# Designing an antibody Fv against a TPD1 homolog

The target is TPD1 protein homolog 1-like, from Myrtoideae; the sequence used may be one domain of it. Its site is a face of β-strands and adjoining loops, mixing small polar, hydrophobic and charged side chains.

Target: MAVFSHRRLVLHGSSSECTNRDISISQSRDSSSSGIPQFIVQIVNTCAAPRCSPSGIHLHCGWFASARVVNPRRFKRLSYDDCLVNGGEALNPSQIVRFTYSNSFMYPLVFKYAKFC

Starting Fv: VH: DVQLQESGPSLVKPSQTLSLTCSVTGDSVSSNDWSWIRKFPGNRLEYMGYVSSSGSATYNPSLKSRISITRDTSKNQYYLDLNSVTTEDTATYYCANLALSYWGQGTLVTVSA VL: DIVLTQSPATLSVTPGNSVSLSCRASQSVSIWFHWYQQKSHESPRLLIKYATTRASGIPSRFRGRGRGTRFRLSINSVETEDFGMYFCQQLFLLPWTFGGGTKLEIK

A model of the two together, with the target as the first chain:
């Protein structure tokens, strides 16, 4: 049986580790709204590793602002281009962070950093 | 583990209000978002809505005039009220978490005179 | 509403063979897509979350793939306990919607 390639021990371990690729963000316009546009945001952890839920999740968010209050335990701008998800608490795979904001345009919300295990 | 159990009447007359309770164990009602789903005869599933950890609710627009989802954190329960039912509301009703990864066993409610 | 169309409606298979179930969304749902199994007199069981990730406790013979509008669930070497209904679901845009189901039955 030929083996071999050089294989690092971690060849099969990708399913046991969470990375920034496991933080998925969905954003869509709420078509039922009138007046100031409303946008629906959903953020999930898609990682398969059961003991490793990312925490301290921050997004790039520019000058994020909402005409209607967004629950700060779900999403809060700390400073320019720095928004905190889930109050910094771990986001486990069974959860969805979901909120709606109102502004004349959709903010690009992109992963910035988090604490992984 | 989180466990969910539906309870309530199995028979409701047309024009009455269908009222169901979901009892939650293994998690606090106030710490998550909780859903109601129903399955009609013929295997059609419908997402009805959810109540958030803050107590606000979001409903399927097709039901918005008739539906209310509320909770009682002291009893660790949340509730479905569906007003003015017809035979078209006959279905198996399920409670579940928002992500639909934990489901109750379901309860069949028949709407019949 | 986002319409999910499942095909085929019924799929007959001999245990040990492999099958593939399809679900098509009327608009893109990205990865915001789940598969469920439901056997008679049971509640739905989450199989695949976010298009490709198996839920806890789900055997590796179940595999999800797809992104956007076209999704498939594969079951390699079907076992007798796999027979029942399979539903797809989108969770991209409220109201969340389900497909009409595929019945997997013994040939």
């Amino acid at each position: 049986m030929a083996v071999f390639s050089h294989r690092r021990l971690v060849l099969h371990g990708s399913s046991s580790e969470c990375t920034n690729r496991d933080i998925s963000i969905s954003q869509s316009r709420d078509s039922s709204s009138s007046g100031i546009p409303q946008f629906i945001v959903q953020i999930v952890n898609t990682c398969a590793a059961p003991r490793c839920s990312p925490s301290g999740i921050h997004l790039h968010c520019g000058w994020f602002a909402s005409a209607r209050v967004v629950n700060p335990r779900r999403f809060k701008r700390l400073s320019y281009d720095d928004c905190l998800v889930n109050g910094g608490e771990a986001l486990n795979p069974s959860q969805i962070v979901r909120f709606t904001y109102s502004n004349s345009f959709m903010y690009p919300l992109v992963f910035k950093y988090a604490k992984f295990c | 583990d989180v466990q969910l159990q539906e309870s309530g009447p199995s028979l409701v007359k047309p024009s009455q209000t269908l009222s169901l309770t979901c009892s939650v164990t293994g998690d606090s009602v106030s710490s998550n978002d909780w859903s109601w789903i129903r399955k009609f005869p013929g295997n059609r599933l419908e997402y009805m809505g959810y109540v958030s950890s803050s107590g606000s609710a979001t409903y399927n627009p097709s039901l918005k005039s008739r539906i209310s989802i509320t909770r009682d954190t002291s009893k660790n329960q949340y509730y479905l009220d569906l007003n003015s039912v017809t035979t078209e509301d006959t279905a198996t009703y399920y409670c579940a978490n928002l992500a639909l990864s934990y489901w109750g066993q379901g309860t069949l409610v028949t709407v019949s005179a | 509403d986002i319409v999910l169309t499942q095909s085929p409606a019924t799929l007959s298979v001999t245990p040990g063979n492999s099958v593939s179930l399809s679900c098509r969304a009327s608009q893109s749902v990205s990865i915001w897509f789940h598969w469920y199994q439901q056997k008679s007199h049971e509640s739905p069981r989450l199989l695949i979350k976010y298009a490709t990730t198996r839920a806890s406790g789900i055997p590796s013979r179940f595999r999800g793939r797809g992104r956007g509008t076209r999704f498939r669930l594969s079951i390699n070497s079907v076992e007798t306990e796999d027979f029942g209904m399979y539903f797809c679901q989108q969770l991209f845009l409220l109201p969340w919607t389900f497909g009409g189901g595929t019945k997997l039955e013994i040939k």

Numbering is sequential along each chain. Binder residues are marked VH or VL. None of these binders has been made or assayed, so all structures and binding effects are predictions.

In the starting design, VL Trp32 lies against target Ser26, Gln42, Ile43 and Val44, while VH Asp33 forms a salt bridge with target Arg74.

## The edges of the site

The first candidate combines VL T53N and VL L93Q. The old threonine grazes target Thr46, and the leucine brushes target Ser28, Arg29 and Ile40. The pair is predicted to boost binding greatly and becomes the current lead. VL Asn53 hydrogen-bonds to the target's Thr46 backbone, perhaps because its amide reaches farther, while VL Gln93 only skims Ser28. The pose also shifts: VH Asp33 gains a salt bridge with target Arg98, VL Ile31 and Trp32 settle on target Ser24, and VL Phe92 leaves target Ser28. Neither substitution can take sole credit.

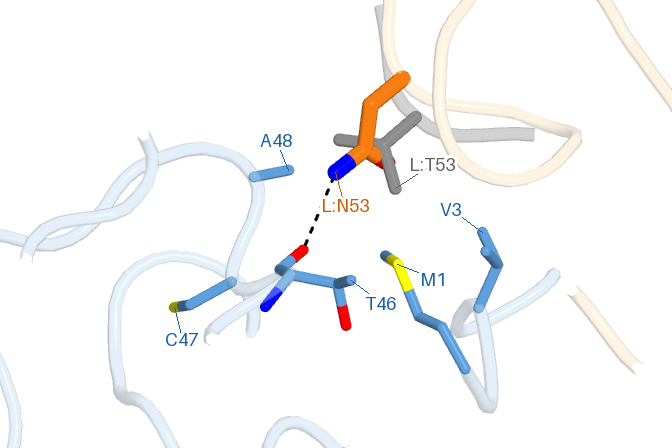
VL T53N near target Thr46, Cys47 and Ala48, with the old side chain gray, the new one orange and target residues blue. Each close-up shows one of several predicted models, with close polar atoms joined by dashes; the text follows the consensus of the predictions, so the two can differ.

Next come VH T58V, where threonine rests on target Ile40, and VL F33L, at a position without steady target contact. Affinity is expected to rise, and both are carried forward. VH Val58, similar in shape but without the hydroxyl, lies against target Asp30; VL Leu33 stays out of contact. These contacts do not readily explain the gain.

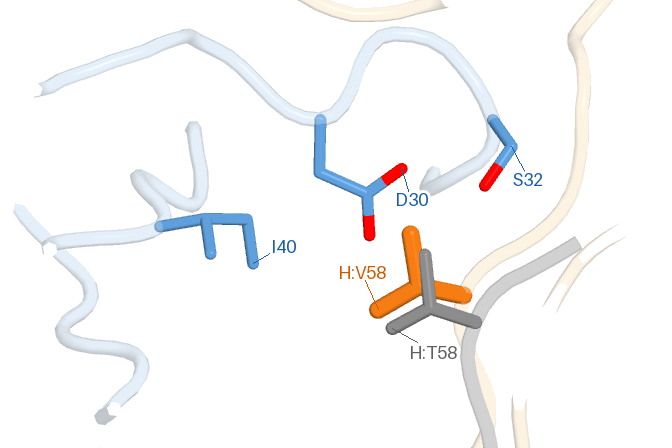
VH T58V with target Asp30, Ser32 and Ile40.

## The strand face and CDR-H2

VH L98I alters a leucine lying along target Arg98, and VL W32Q removes a ring covering target Ser24, Ile25, Ser26, Gln42, Val44 and Ile96. By the model, this candidate is far less likely to bind. No reliable pose emerges. A flexible, polar glutamine probably cannot replace the broad indole, though isoleucine's branching may also matter.

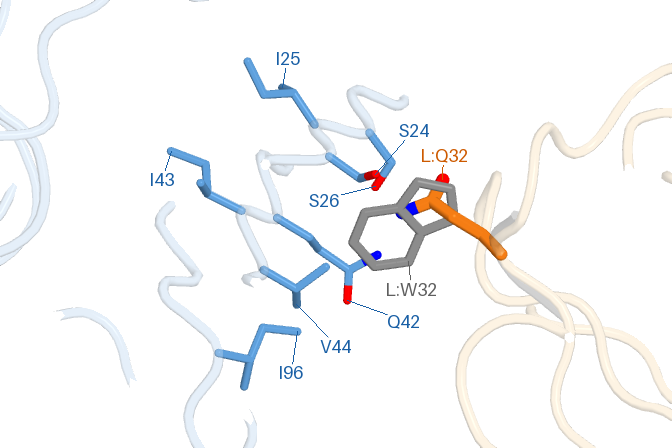
VL W32Q overlaid on the earlier pose, with target Ser24, Ser26, Gln42 and Val44.

VH S54M replaces a light touch on target Arg68, while VL Y50S removes a ring resting on target Val44 and Thr46. Predicted binding drops sharply. The model cannot place the Fv with confidence, plausibly because serine leaves that patch uncovered.

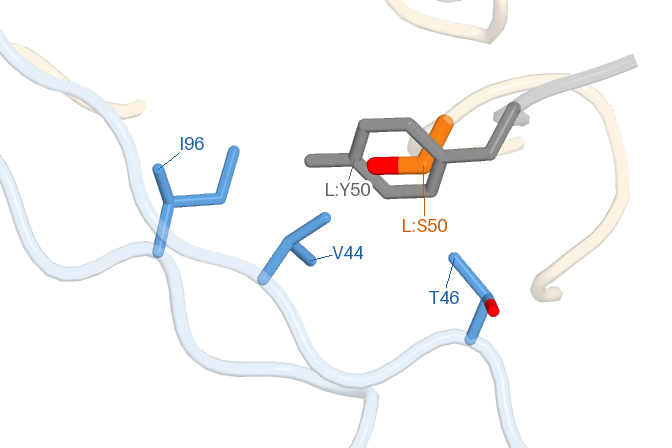
VL Y50S with target Val44, Thr46 and Ile96.

Two tyrosines change in VH Y50L and VH Y59N. The first grazes target Ile40 and Arg98; the second makes a backbone hydrogen bond with target Ser32. Together they are expected to reduce affinity greatly. With no dependable pose, the cause is unclear, but the rings may help shape CDR-H2.

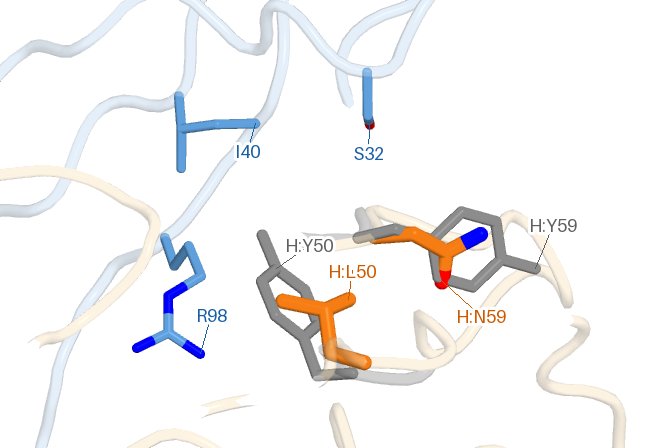
VH Y50L and Y59N overlaid on the earlier pose, with target Ser32, Ile40 and Arg98.

VL W32S returns to the indole on the strand face, alongside VL L94N. That leucine nestles among target Ser28, Asp30 and Ile40 and has a backbone hydrogen bond with Ser28. The candidate is predicted to diminish binding severely. Its placement is uncertain, and stripping nonpolar surface from both positions is a likely cause.

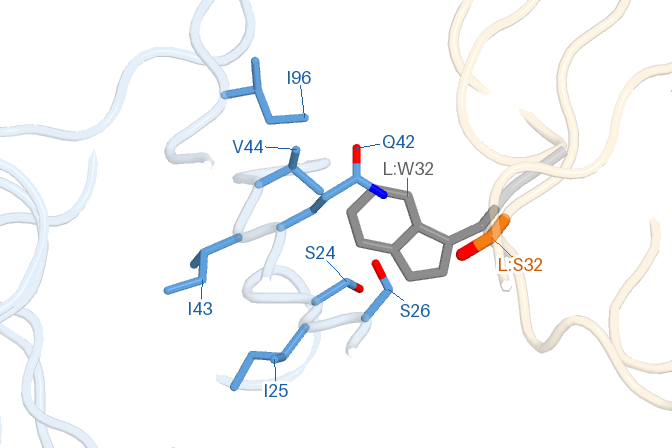
VL W32S overlaid on the earlier pose, with target Ser24, Ser26, Val44 and Ile96.

The same two contacts are varied in VL W32Y and VL L94M. Binding becomes much less likely, by the model, and no convincing complex forms. Tyrosine's hydroxyl may fit poorly, or methionine may lack leucine's branched shape; the pairing cannot separate these possibilities.

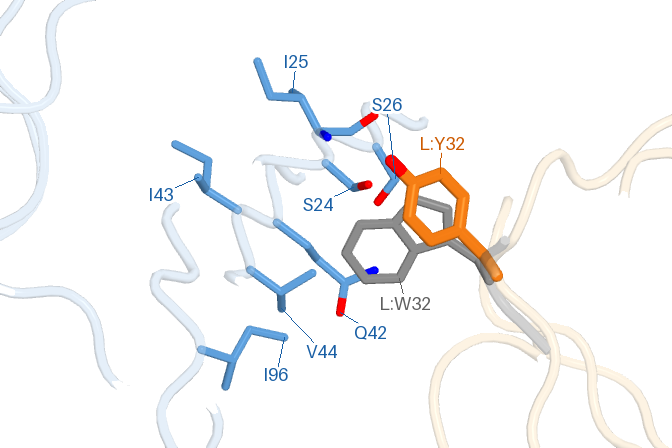
VL W32Y overlaid on the earlier pose, with target Ile25, Ser26, Gln42 and Val44.

VH Y59E changes the residue bonded to target Ser32, and VL F92L replaces a ring on target Ser26. Expected affinity falls steeply. In a shifted pose, VH Glu59 has no steady contact and VL Leu92 only brushes target Ser26 and Ser28. A new hydrogen bond from VH Tyr50 to target Arg98 apparently cannot compensate.

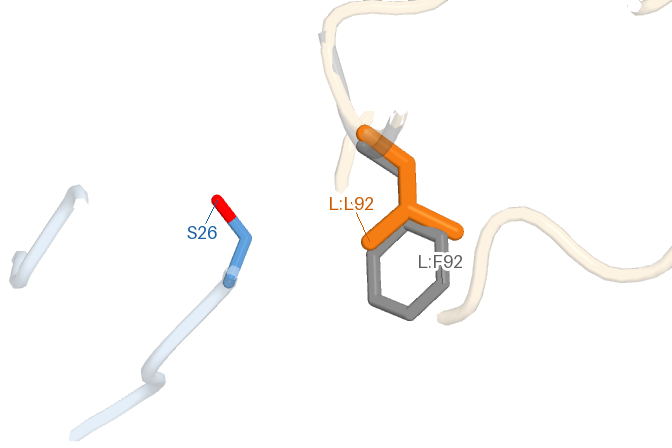
VL F92L with target Ser26.

## The Val44 patch and the surrounding loops

VH V58L lengthens the side chain on target Asp30, while VL Y50I replaces the ring on target Val44 and Thr46. The model predicts much weaker binding. VH Leu58 additionally reaches target Gln38, but VL Ile50 merely skims Val44, Thr46 and Ile96. Despite added packing elsewhere, hydrogen bonds from VH Ser53 to target Arg74 and VL Asn53 to target Thr46 disappear. Isoleucine may be too compact to cover the patch.

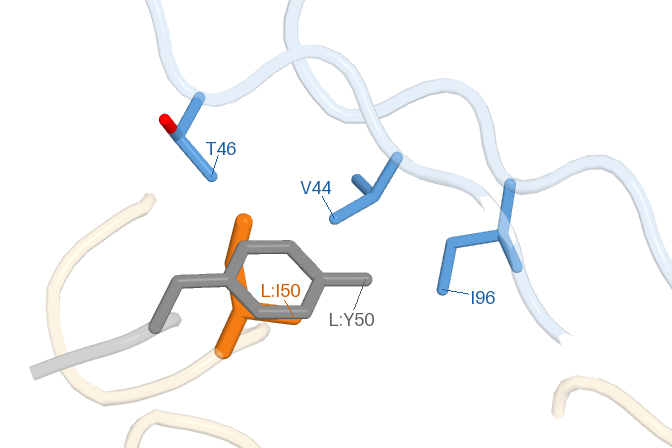
VL Y50I with target Val44, Thr46 and Ile96.

VH Y59L and VL Y50W replace the tyrosines at target Ser32 and at target Val44 and Thr46, respectively. Predicted binding is essentially unchanged, so the current lead stays. VH Leu59 keeps the backbone hydrogen bond, which need not depend on a ring. VL Trp50 retains the packing and extends to target Ser94 and Ile96, suggesting room for a larger aromatic.

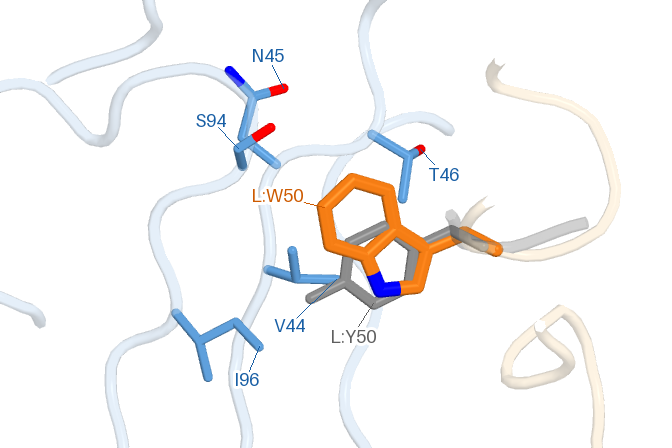
VL Y50W with target Val44, Thr46, Ser94 and Ile96.

VL I31N and VL F92W alter residues resting on target Ser24 and Ser26, respectively. This pair is expected to reduce affinity markedly. The Fv moves, leaving VL Asn31 without steady contact and VL Trp92 just touching target Ile96 and Arg98. Lost hydrophobic contact or added bulk could be responsible.

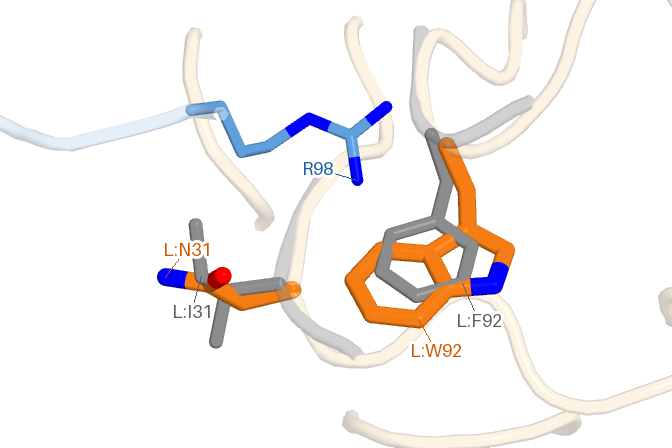
VL F92W and I31N with target Arg98, the old binder overlaid on the new pose.

VH Y59H changes the contact with target Ser32, and VL L94K puts a charge among target Ser28, Asp30 and Ile40. The candidate is far less likely to bind, by the model, and has no trustworthy pose. Although lysine could pair with Asp30, it may be a poor substitute for leucine against Ile40.

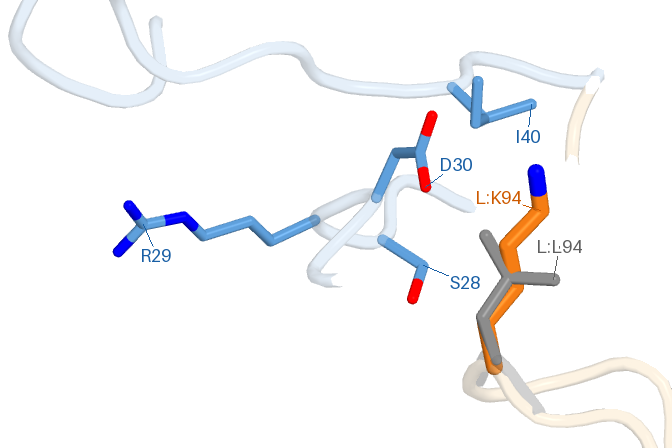
VL L94K overlaid on the earlier pose, with target Ser28, Arg29, Asp30 and Ile40.

VH Y50M removes the ring grazing target Ile40 and Arg98, and VL Y50L removes the one on target Val44 and Thr46. A large loss of binding is predicted. VH Met50 makes no steady contact; VL Leu50 meets target Val44, Ser94 and Ile96 but misses Thr46. VH Asp33 regains target Arg74, among other additions, while VH Ser53 loses that arginine and VL Ile31 and Trp32 leave target Ser24. The rings may help keep the Fv aligned.

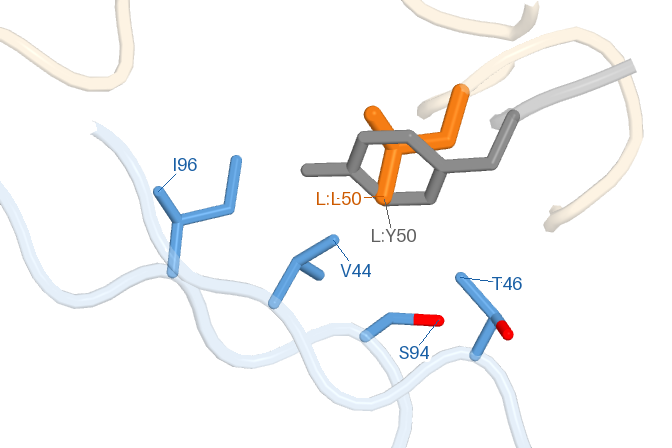
VL Y50L with target Val44, Thr46, Ser94 and Ile96.

VH S56R replaces a serine hydrogen-bonded to target Arg68, and VL Y50R replaces the ring over target Val44 and Thr46. Affinity is expected to suffer heavily. No pose is credible; repulsion from Arg68 and charge on a partly hydrophobic patch are both plausible reasons.

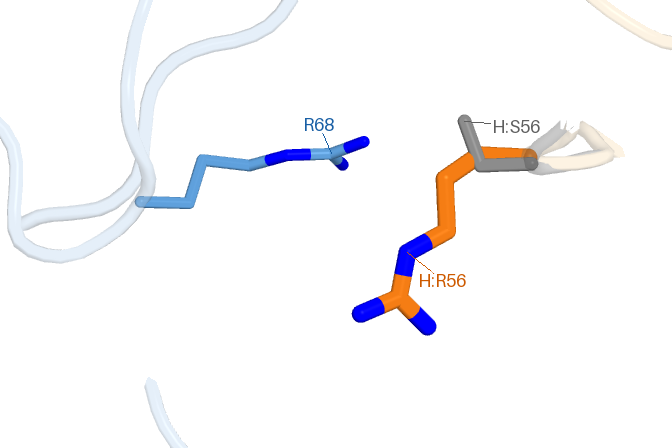
VH S56R overlaid on the earlier pose, with target Arg68.

## CDR-H3 and the strand face

VH A99P changes a residue without steady target contact, while VL W32F trims the ring spanning the target's strands from Ser24 to Ile96. The combination is predicted to boost binding and becomes the current lead. VL Phe32 keeps target Ser24, Ile25, Ser26 and Val44 but gives up Gln42 and Ile96. VH Pro99 remains out of contact. Proline may stiffen CDR-H3, or the smaller, wholly nonpolar ring may sit better; neither effect is isolated.

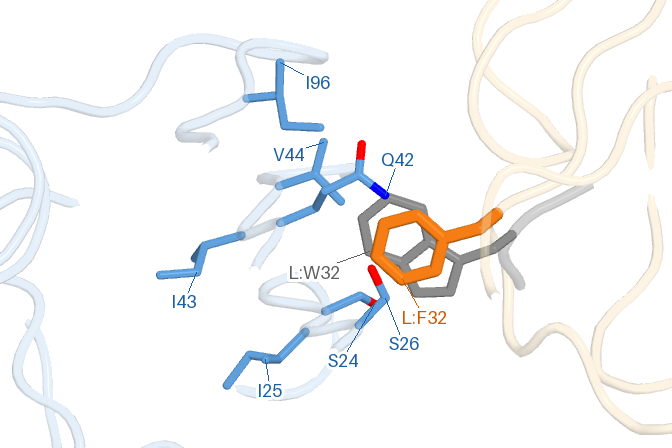
VL W32F with target Ser24, Ile25, Ser26, Gln42, Val44 and Ile96.

VH L98D replaces the leucine against target Arg98. It comes with VL Y50D, where tyrosine now covers target Val44, Thr46, Ser94 and Ile96. The model rates this candidate less likely to bind. VH Asp98 forms a salt bridge with target Arg98, and VH Asp33 adds one with target Arg74, but VL Asp50 holds only Val44. VL Asn53 also loses its hydrogen bond to target Ser94. Lost packing probably outweighs the new charge pairs.

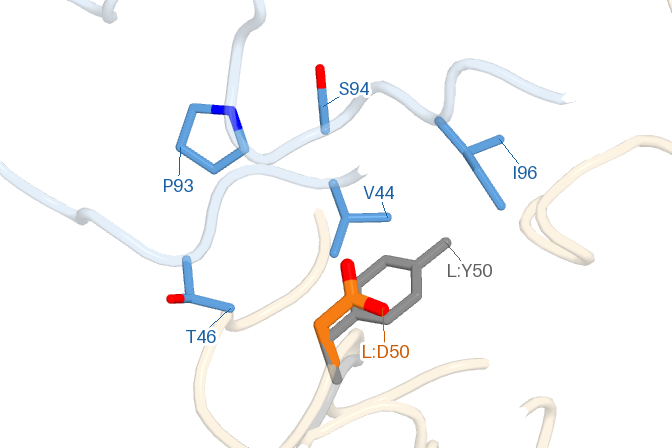
VL Y50D with target Val44, Thr46, Ser94 and Ile96.

## What the target wants

The best design carries VH T58V and A99P with VL W32F, F33L, T53N and L93Q. It has a confidently modelled interface and is predicted to bind far better than the start.

Final Fv: VH: DVQLQESGPSLVKPSQTLSLTCSVTGDSVSSNDWSWIRKFPGNRLEYMGYVSSSGSAVYNPSLKSRISITRDTSKNQYYLDLNSVTTEDTATYYCANLPLSYWGQGTLVTVSA VL: DIVLTQSPATLSVTPGNSVSLSCRASQSVSIFLHWYQQKSHESPRLLIKYATNRASGIPSRFRGRGRGTRFRLSINSVETEDFGMYFCQQLFQLPWTFGGGTKLEIK

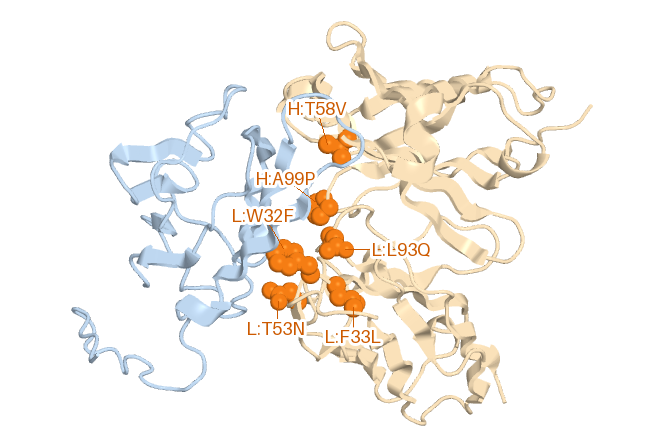
The final complex, with the target pale blue, the binder pale orange and side chains that differ from the start as orange spheres.

Because substitutions came in pairs, each positional preference is an inference. The predictions favor aromatic cover on the target's strands: phenylalanine or tryptophan at VL 32 over Ser24 to Ser26 and Val44, tyrosine or tryptophan at VL 50 over Val44 and Thr46, and phenylalanine at VL 92 on Ser26. Branched hydrophobic residues suit the flanks, with VL Ile31 on target Ser24, VL Leu94 on target Ile40, VH Val58 on target Asp30 and VH Leu98 along target Arg98.

Small polar partners complete the favored interface. VH Asp33, Ser53 and Ser56 engage target Arg98, Arg74 and Arg68, respectively, and VL Asn53 meets target Ser94. Backbone hydrogen bonds link VL Leu91 to target Gln42, VL Leu94 to target Ser28 and VH Tyr59 to target Ser32.

The predictions argue against non-aromatic residues at VL 32 or 50, replacing VL Leu94 or VH Tyr50, positive charge facing target Arg68, and trading broad packing for a salt bridge.